# Edits to a minibinder against a YqcC family protein

The target was a YqcC family protein from Pseudoalteromonas xiamenensis.

Target sequence: MQNRHELVADLLVALQLAMHEENLWQSEPLSHSAYHSSAPFCCDTMTFGQWLQFVFIPKMNELINSQQALPSQLSLLPMLEMSYPNSQRLSSVYGVITRLDALFTK

Starting binder sequence: MSEKAKEFKKTLKSIIEWAKKKGMSSDLIELYEDIFENVSDEELEEAIKENKGSLADANLALVERAKRR

Predicted structure:
């Protein structure tokens, strides 16, 4: 768990770098209503990139910083592929998400 | 210094500043500040080239180096 927390923390910084590099990181905040969703990945109110930036990364960093348990299961890659079907331009994000998913697959 | 190396430093600085606002652990912040402040232009360019232009992979390589020290 401690080694996995450290690995995930490093991958989250790498993900942020990749998202900046691939133009998925936005400067504008979301509306408060965007966070009111019961759908998976907030898919009715956010793009997957917005969900990564505004929900996933902050939550994971919070868990790591407070030494709480990370989710027992996580599968981001299918959602990435569904959200960005021409993902060859997102190869850096794809690579980091593949590494993240591997840490949560047994 | 290449445009990719300039982008790396600009982006990493933004990430560190964001992380401080979100209360990231002091050990992690120190690691990334060490990379930002102490990696030479030559080391950064080499890491980027070795990782096929990927800033994310270059970062992971530089972090691994820093942890070995």
């Amino acid at each position: 768990m401690q080694n996995r927390h450290e690995l995930v923390a490093d991958l989250l910084v790498a993900l942020q770098l990749a998202m900046h590099e691939e133009n998925l990181w936005q400067s504008e905040p979301l509306s408060h209503s965007a966070y009111h969703s019961s759908a998976p990945f907030c898919c009715d109110t956010m793009t997957f990139g917005q969900w990564l930036q505004f929900v996933f990364i902050p939550k994971m960093n919070e868990l790591i910083n407070s030494q709480q348990a990370l989710p027992s299961q996580l599968s981001l890659l299918p959602m990435l592929e569904m959200s960005y079907p021409n993902s060859q331009r997102l190869s850096s994000v794809y690579g980091v998400i593949t590494r993240l998913d591997a840490l949560f697959t047994k | 210094m290449s445009e990719k190396a300039k982008e790396f430093k600009k982006t990493l600085k933004s990430i560190i500043e964001w992380a401080k606002k979100k209360g990231m652990s002091s050990d992690l912040i120190e690691l990334y500040e060490d990379i930002f402040e102490n990696v030479s232009d030559e080391e950064l360019e080499e890491a980027i080239k070795e990782n096929k232009g990927s800033l994310a992979d270059a970062n992971l390589a530089l972090v691994e180096r820093a942890k070995r020290r």

Every structure and binding outcome described here was predicted by computation, and none was measured.

## T11V/N59Y

Carrying T11V/N59Y, the modelled complex appeared far more stable than that of the starting design. In binder helix 1, Val11 kept threonine's contacts with target Leu17 and His20 while replacing a hydroxyl with a methyl group. In helix 4, Asn59 had lain against target Leu17, whereas the tyrosine ring also covered Val13. Both edits plausibly suited this largely nonpolar patch, although their shares could not be separated. The mutant became the baseline.

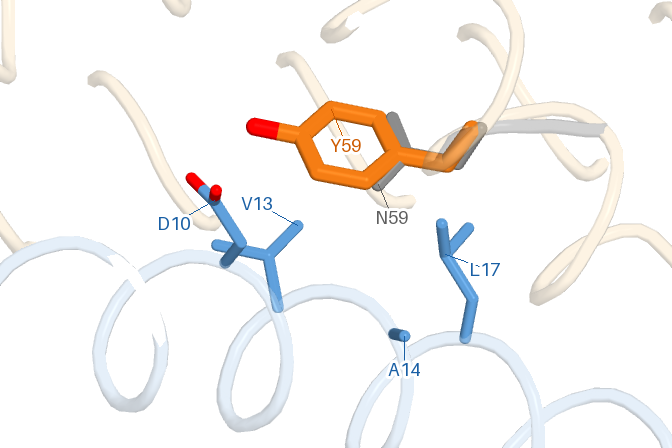
N59Y beside target Asp10, Val13, Ala14 and Leu17, with the old side chain in gray, the new one in orange and target residues in blue. Only one of the repeated predictions is pictured each time, with dashes for its possible hydrogen bonds; the text counts only contacts that most of the models share.

## L55V/L60I

Under L55V/L60I, predicted affinity for the target went down. In binder helix 4, Val55 still touched target Leu17 and Glu21 but lost the backbone hydrogen bond to Glu21. Ile60 kept target Leu11, Ala14 and Arg99 but no longer reached Asp10. Both new side chains branch next to the backbone, which may have fitted this helix less well than leucine. Neither edit was kept.

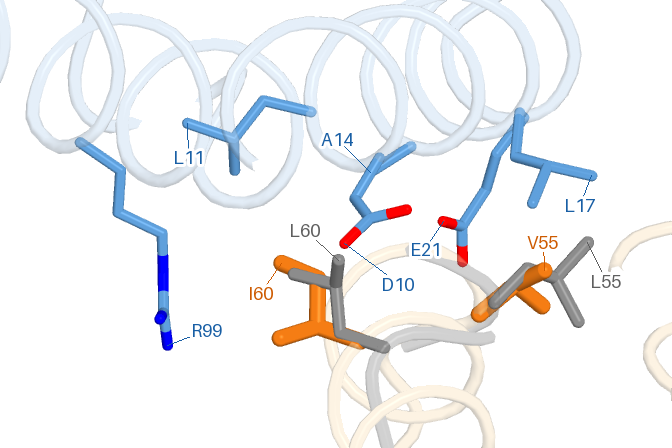
L60I and L55V with target Asp10, Leu11, Ala14, Leu17, Glu21 and Arg99.

## V11T/I15A/Y59N

V11T/I15A/Y59N was expected to weaken binding greatly. It reversed both earlier substitutions and shortened Ile15 in binder helix 1. Ala15 stayed against target Gln16 and added a backbone hydrogen bond to it, but binder positions 15 and 59 both let go of target Val13. Reduced nonpolar coverage was a likely cause, and the baseline stood.

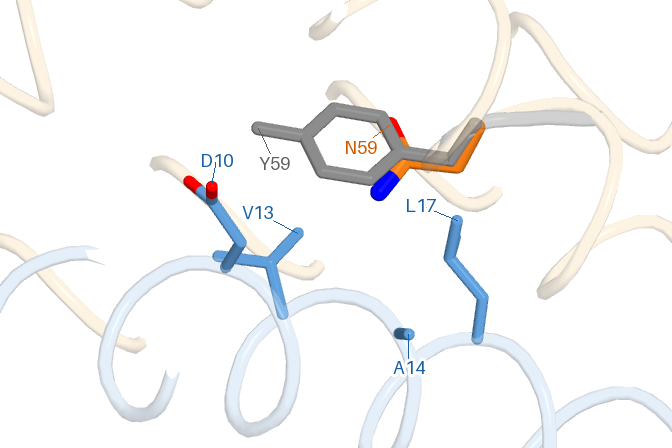
Y59N with target Asp10, Val13, Ala14 and Leu17.

## S25M/Y32M

Predicted binding under S25M/Y32M was roughly preserved. In a binder loop, Ser25 had made a backbone hydrogen bond to target Asn65, while Met25 only grazed Ile64 and Asn65. In helix 2, Met32 took over tyrosine's contact with target Val13, suggesting that a ring was unnecessary there. The edits were not carried forward.

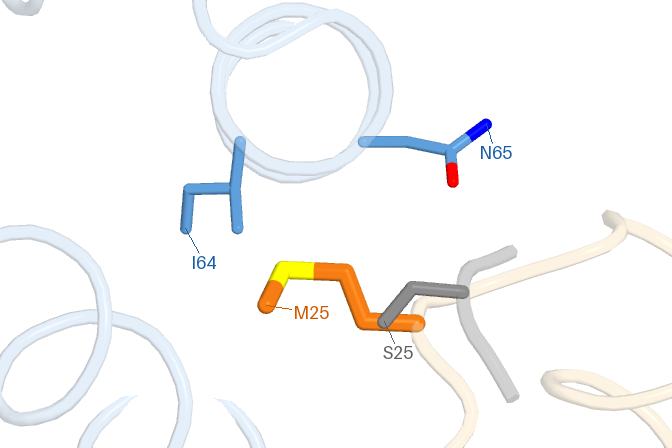
S25M near target Ile64 and Asn65.

## G53S/Y59W/V63F

With G53S/Y59W/V63F, the computed complex appeared less stable than the baseline. Binder loop residue 53 remained marginal to target Glu21. Trp59 kept target Val13 and Leu17, added Ala14 and hydrogen-bonded to the Asp10 backbone, while Phe63 pressed against Asp10, which valine had only brushed. Binder Lys67 lost its salt bridge to that aspartate, so the extra bulk may have displaced a useful polar contact. The mutant was dropped.

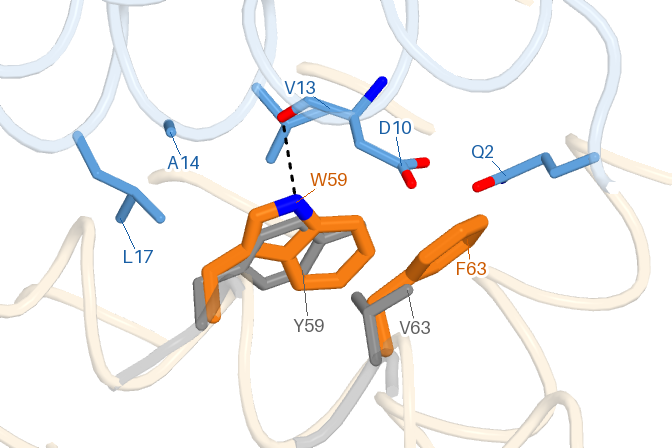
Y59W and V63F with target Gln2, Asp10, Val13, Ala14 and Leu17.

## K4R/L55P

Under K4R/L55P, modelled affinity fell sharply. Arg4 in binder helix 1 preserved lysine's salt bridge with target Glu21. Pro55, however, lost leucine's contact with target Leu17 and its backbone hydrogen bond to Glu21. Proline lacks an amide hydrogen and restricts the backbone, which may have altered how helix 4 sat on the target. The baseline was unchanged.

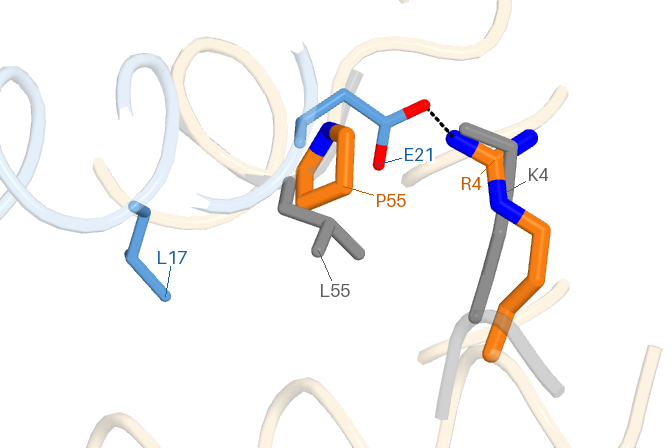
L55P and K4R beside target Leu17 and Glu21.

## L60R/V63N

L60R/V63N was predicted to weaken binding severely. Binder Leu60 had nestled among target Asp10, Leu11, Ala14 and Arg99. Arginine gave up Asp10 and Leu11 and brought a positive charge close to Arg99. Lost packing and repulsion probably outweighed the new hydrogen bond from binder Asn63 to target Asp10. Both edits were discarded.

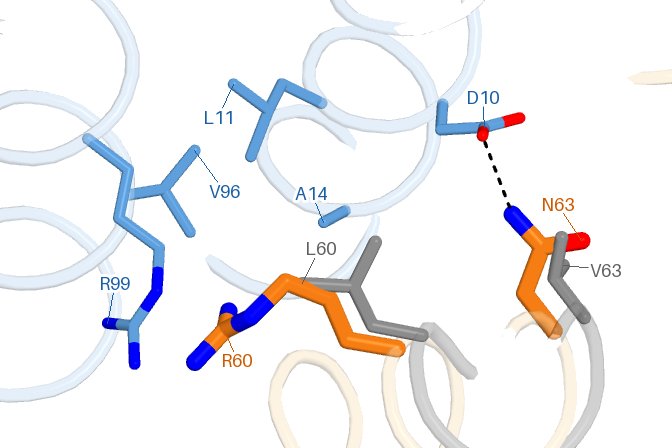
L60R and V63N with target Asp10, Leu11, Ala14, Val96 and Arg99.

## I15V/L55N

Computed binding under I15V/L55N was about the same as the baseline's. Binder Val15 kept target Val13 but lost Gln16, and Asn55 kept target Leu17 but lost both packing and hydrogen bonding with Glu21. Those contacts seemed dispensable here, unless the new one between binder Glu7 and target His20 compensated. The mutant was not adopted.

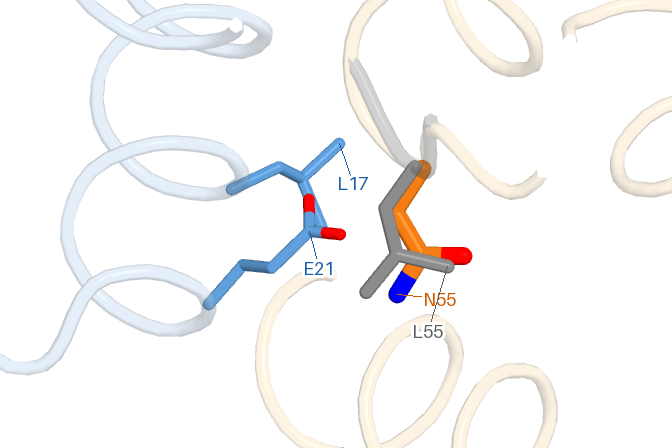
L55N beside target Leu17 and Glu21.

## F8N/Y32F

Carrying F8N/Y32F, the predicted complex appeared far less stable than the baseline. Phe8 in binder helix 1 had rested on target Leu17, whereas Asn8 found no lasting partner. Binder residue 32 shifted from target Val13 to Leu17. Binder Lys4, Val11 and Ile15 also lost contacts, suggesting that helix 1 had become less well seated. Neither edit was retained.

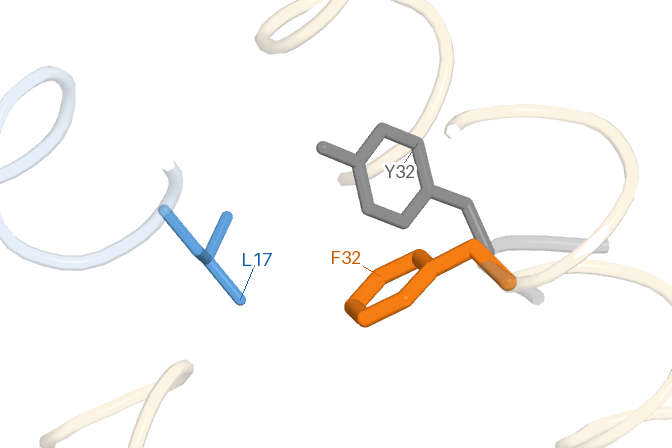
Y32F near target Leu17, with the old binder laid onto the new pose.

## S25L/Y32V

Under S25L/Y32V, predicted affinity held about steady. Binder Leu25 lost serine's backbone hydrogen bond to target Asn65, and the short Val32 scarcely reached target Val13. New packing of binder Leu12 on target Leu17 and binder Leu28 on target Ile64 may have offset these losses. The baseline stayed in place.

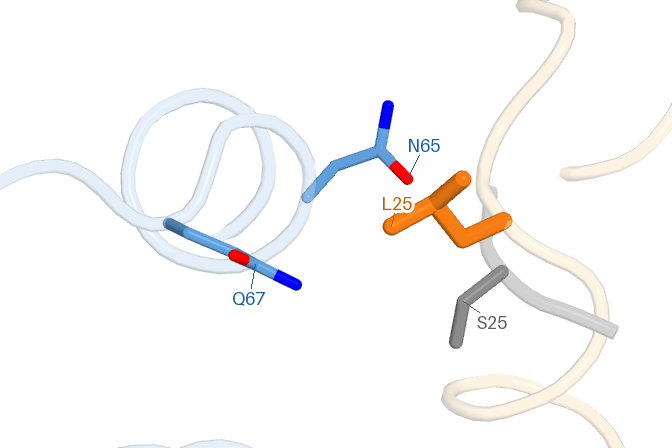
S25L near target Asn65 and Gln67.

## F8T/Y59F/L60A

F8T/Y59F/L60A was expected to weaken binding greatly. Binder Phe59 held tyrosine's contacts with target Val13 and Leu17 and added Ala14. Thr8, though, lost target Leu17, and Ala60 retained only a faint touch on target Arg99 in place of leucine's broad packing. Shrinking two large nonpolar side chains seemed a likelier cause than removing the tyrosine hydroxyl. The mutant was set aside.

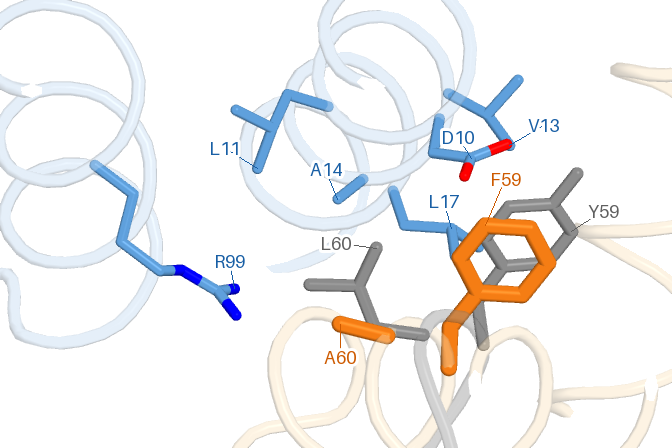
Y59F and L60A with target Asp10, Leu11, Val13, Ala14, Leu17 and Arg99.

## E7L/A61D/K67R

Predicted binding under E7L/A61D/K67R was improved. In binder helix 1, Glu7 had only skimmed target His20 and Glu21. Leucine packed against both and removed a negative charge near Glu21, a plausible source of the gain, though no mutant isolated it. In helix 4, Arg67 kept lysine's salt bridges to target Glu6 and Asp10, and residue 61 stayed out of steady contact. This mutant became the baseline.

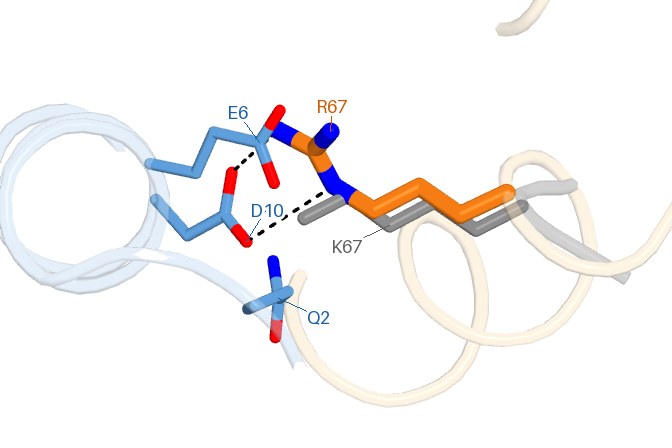
K67R with target Gln2, Glu6 and Asp10.

## F8T/Y32G

With F8T/Y32G, the modelled complex appeared much less stable than the new baseline. Binder Thr8 hardly reached target Leu17, and Gly32 gave up target Val13. Since other replacements of Tyr32 had been tolerated, losing the Phe8 ring was a likely cause, although glycine could also have destabilized helix 2. The edits were dropped.

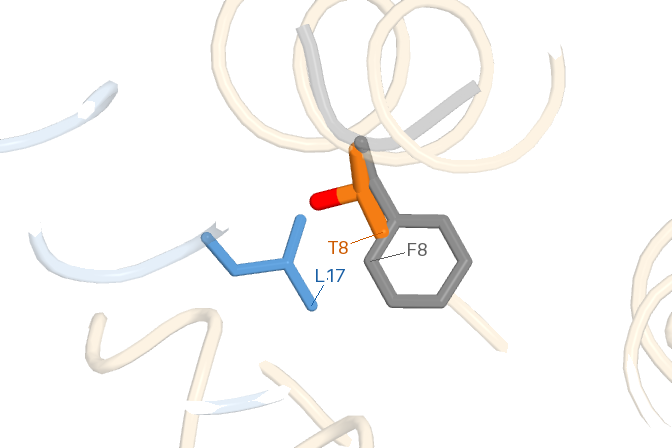
F8T beside target Leu17.

## V11L/L60E

Under V11L/L60E, computed affinity went down steeply. Binder Leu11 still met target Leu17 and His20, but nearby binder Leu7 came away from target His20 and Glu21. Glu60 formed a salt bridge with target Arg99 while losing target Asp10 and Leu11. The charge pair apparently could not make up for the packing lost on both helices, and the baseline stood.

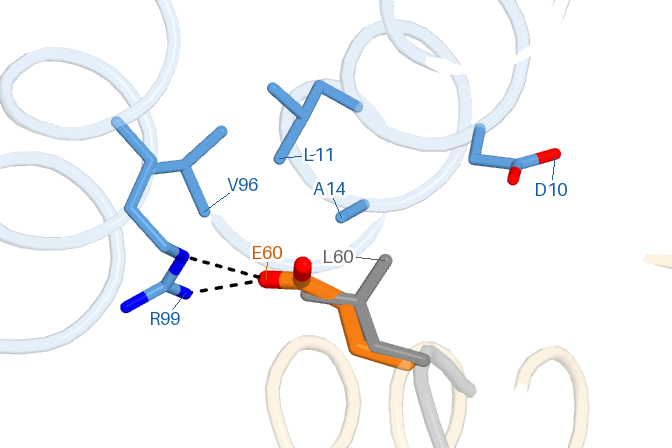
L60E with target Asp10, Leu11, Ala14, Val96 and Arg99.

## V11R/L28V

V11R/L28V was predicted to weaken binding by a wide margin. Binder Arg11 kept target His20 but left Leu17, and its neighbors Leu7 and Phe8 lost their packing too. Residue 28 in helix 2 only brushed target Ala9, before and after. A long, charged side chain at position 11 probably disrupted the nonpolar face of helix 1. Neither edit was kept.

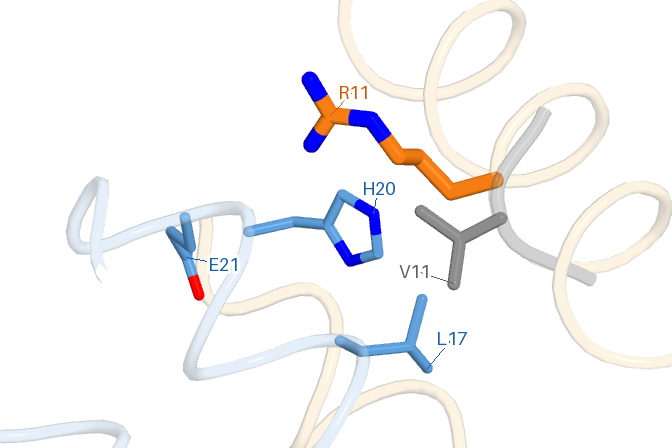
V11R with target Leu17, His20 and Glu21.

## F8M/G23E/A56E

Modelled binding under F8M/G23E/A56E was impaired. Binder Met8 maintained contact with target Leu17, and loop residue 23 remained at the fringe of target Asn65. In helix 4, Glu56 extended beyond target Ala14 to Val96 and Ser92, hydrogen-bonding to the serine, but also approached target Glu21. That repulsion or the loss of the Phe8 ring may have outweighed the added contacts. The mutant was discarded.

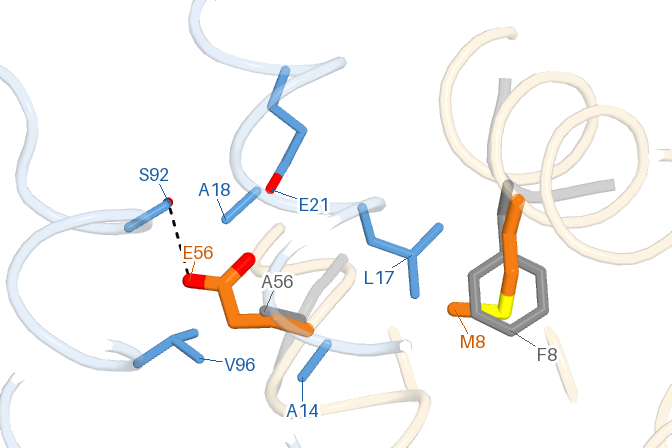
A56E and F8M with target Ala14, Leu17, Ala18, Glu21, Ser92 and Val96.

## V11I/Y32F

Carrying V11I/Y32F, the computed complex appeared less stable than the baseline. Binder Ile11 still lay against target Leu17 and His20, and Phe32 against target Val13. Elsewhere, binder Leu7 lost target Glu21 and binder Met24 lost target Asn61. The contacts at the edited positions did not explain the decline, and the baseline was retained.

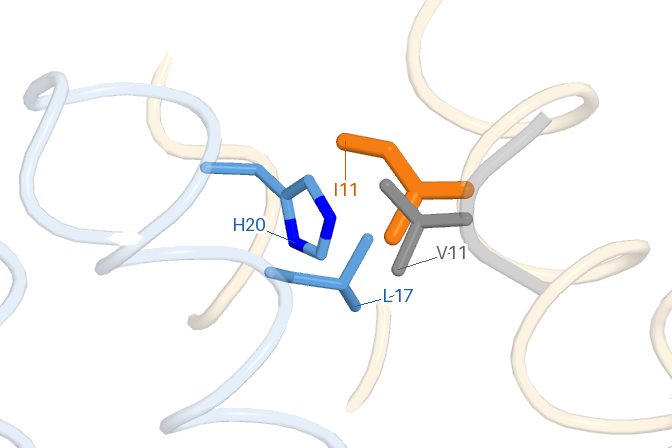
V11I beside target Leu17 and His20.

## S54N/Y59S

Under S54N/Y59S, predicted affinity went down. Binder loop residue 54, previously in only light contact, gained a hydrogen bond to target Ser92. Ser59 was too short to cover target Val13 and Leu17 as tyrosine had, and the missing ring probably cost more than the hydrogen bond supplied. The edits were not carried forward.

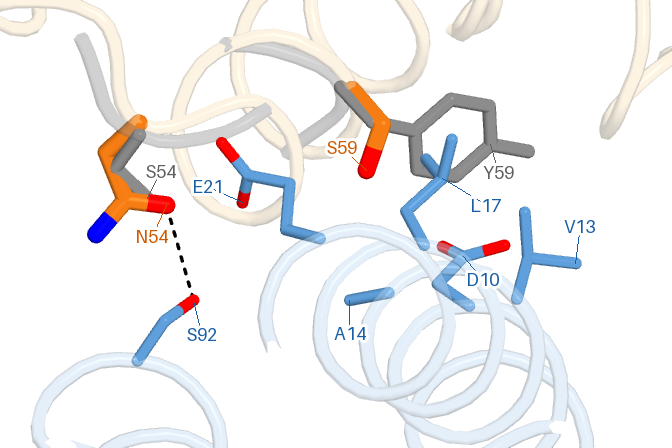
Y59S and S54N with target Asp10, Val13, Ala14, Leu17, Glu21 and Ser92.

## L28Y/Y32N

L28Y/Y32N was expected to improve binding. In binder helix 2, Leu28 had only grazed target Ala9 and Ile64, whereas Tyr28 settled onto Ala9 and Val13. Asn32 largely withdrew from Val13, so the ring effectively moved one helical turn, perhaps to a better place for covering this nonpolar patch. Binder Gly23 gained a backbone hydrogen bond to target Asn65, while binder Arg67 lost its salt bridge to target Glu6. Both edits were kept.

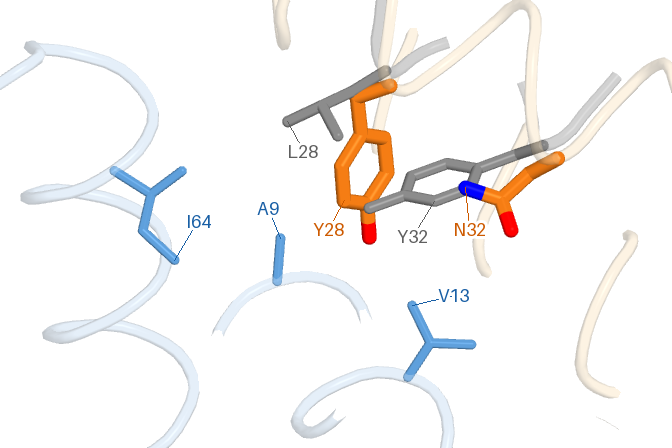
L28Y and Y32N with target Ala9, Val13 and Ile64.

## E7L/T11V/L28Y/Y32N/N59Y/A61D/K67R

The best design overall combined T11V/N59Y, E7L/A61D/K67R and L28Y/Y32N. It was predicted to bind far better than the starting design, and its interface was modelled with confidence.

Final binder sequence: MSEKAKLFKKVLKSIIEWAKKKGMSSDYIELNEDIFENVSDEELEEAIKENKGSLADAYLDLVERARRR

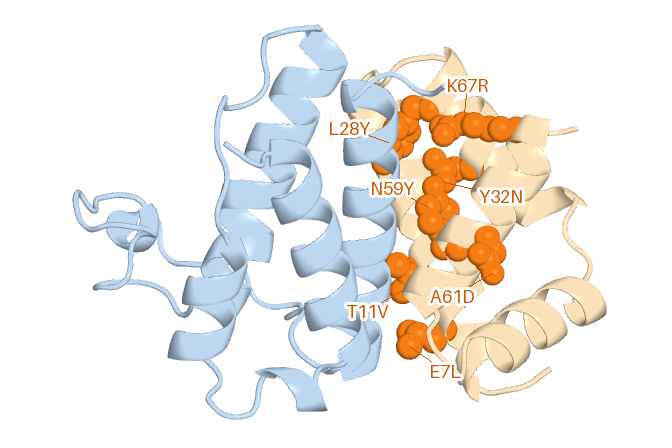
The whole final complex, with the target in pale blue, the binder in pale orange and side chains that differ from the start as orange spheres.

The predictions favored nonpolar coverage of the target helix bearing Ala9, Val13, Ala14 and Leu17. Because edits always came in groups, the preferences of single positions remained inferences. Binder positions 8, 11, 59 and 60 appeared to carry the interface: phenylalanine at 8 against target Leu17, a compact valine at 11 against Leu17 and His20, tyrosine at 59 across Val13 and Leu17, and leucine at 60 against Leu11 and Ala14. Leucine at 7 and tyrosine at 28, the latter paired with asparagine at 32, extended this coverage. Around it, binder Lys4, Asp57 and Arg67 formed salt bridges with target Glu21, Arg99 and Asp10, respectively. Binder positions 15, 25, 32 and 55 tolerated some substitutions.

The predictions disfavored mutants with small polar residues at binder positions 8 or 59, anything larger than valine at 11, proline at 55, or any of the tested replacements for Leu60. They also disfavored those that placed like charges near target Glu21 or Arg99, or that gained a polar bond while giving up packing at the central positions.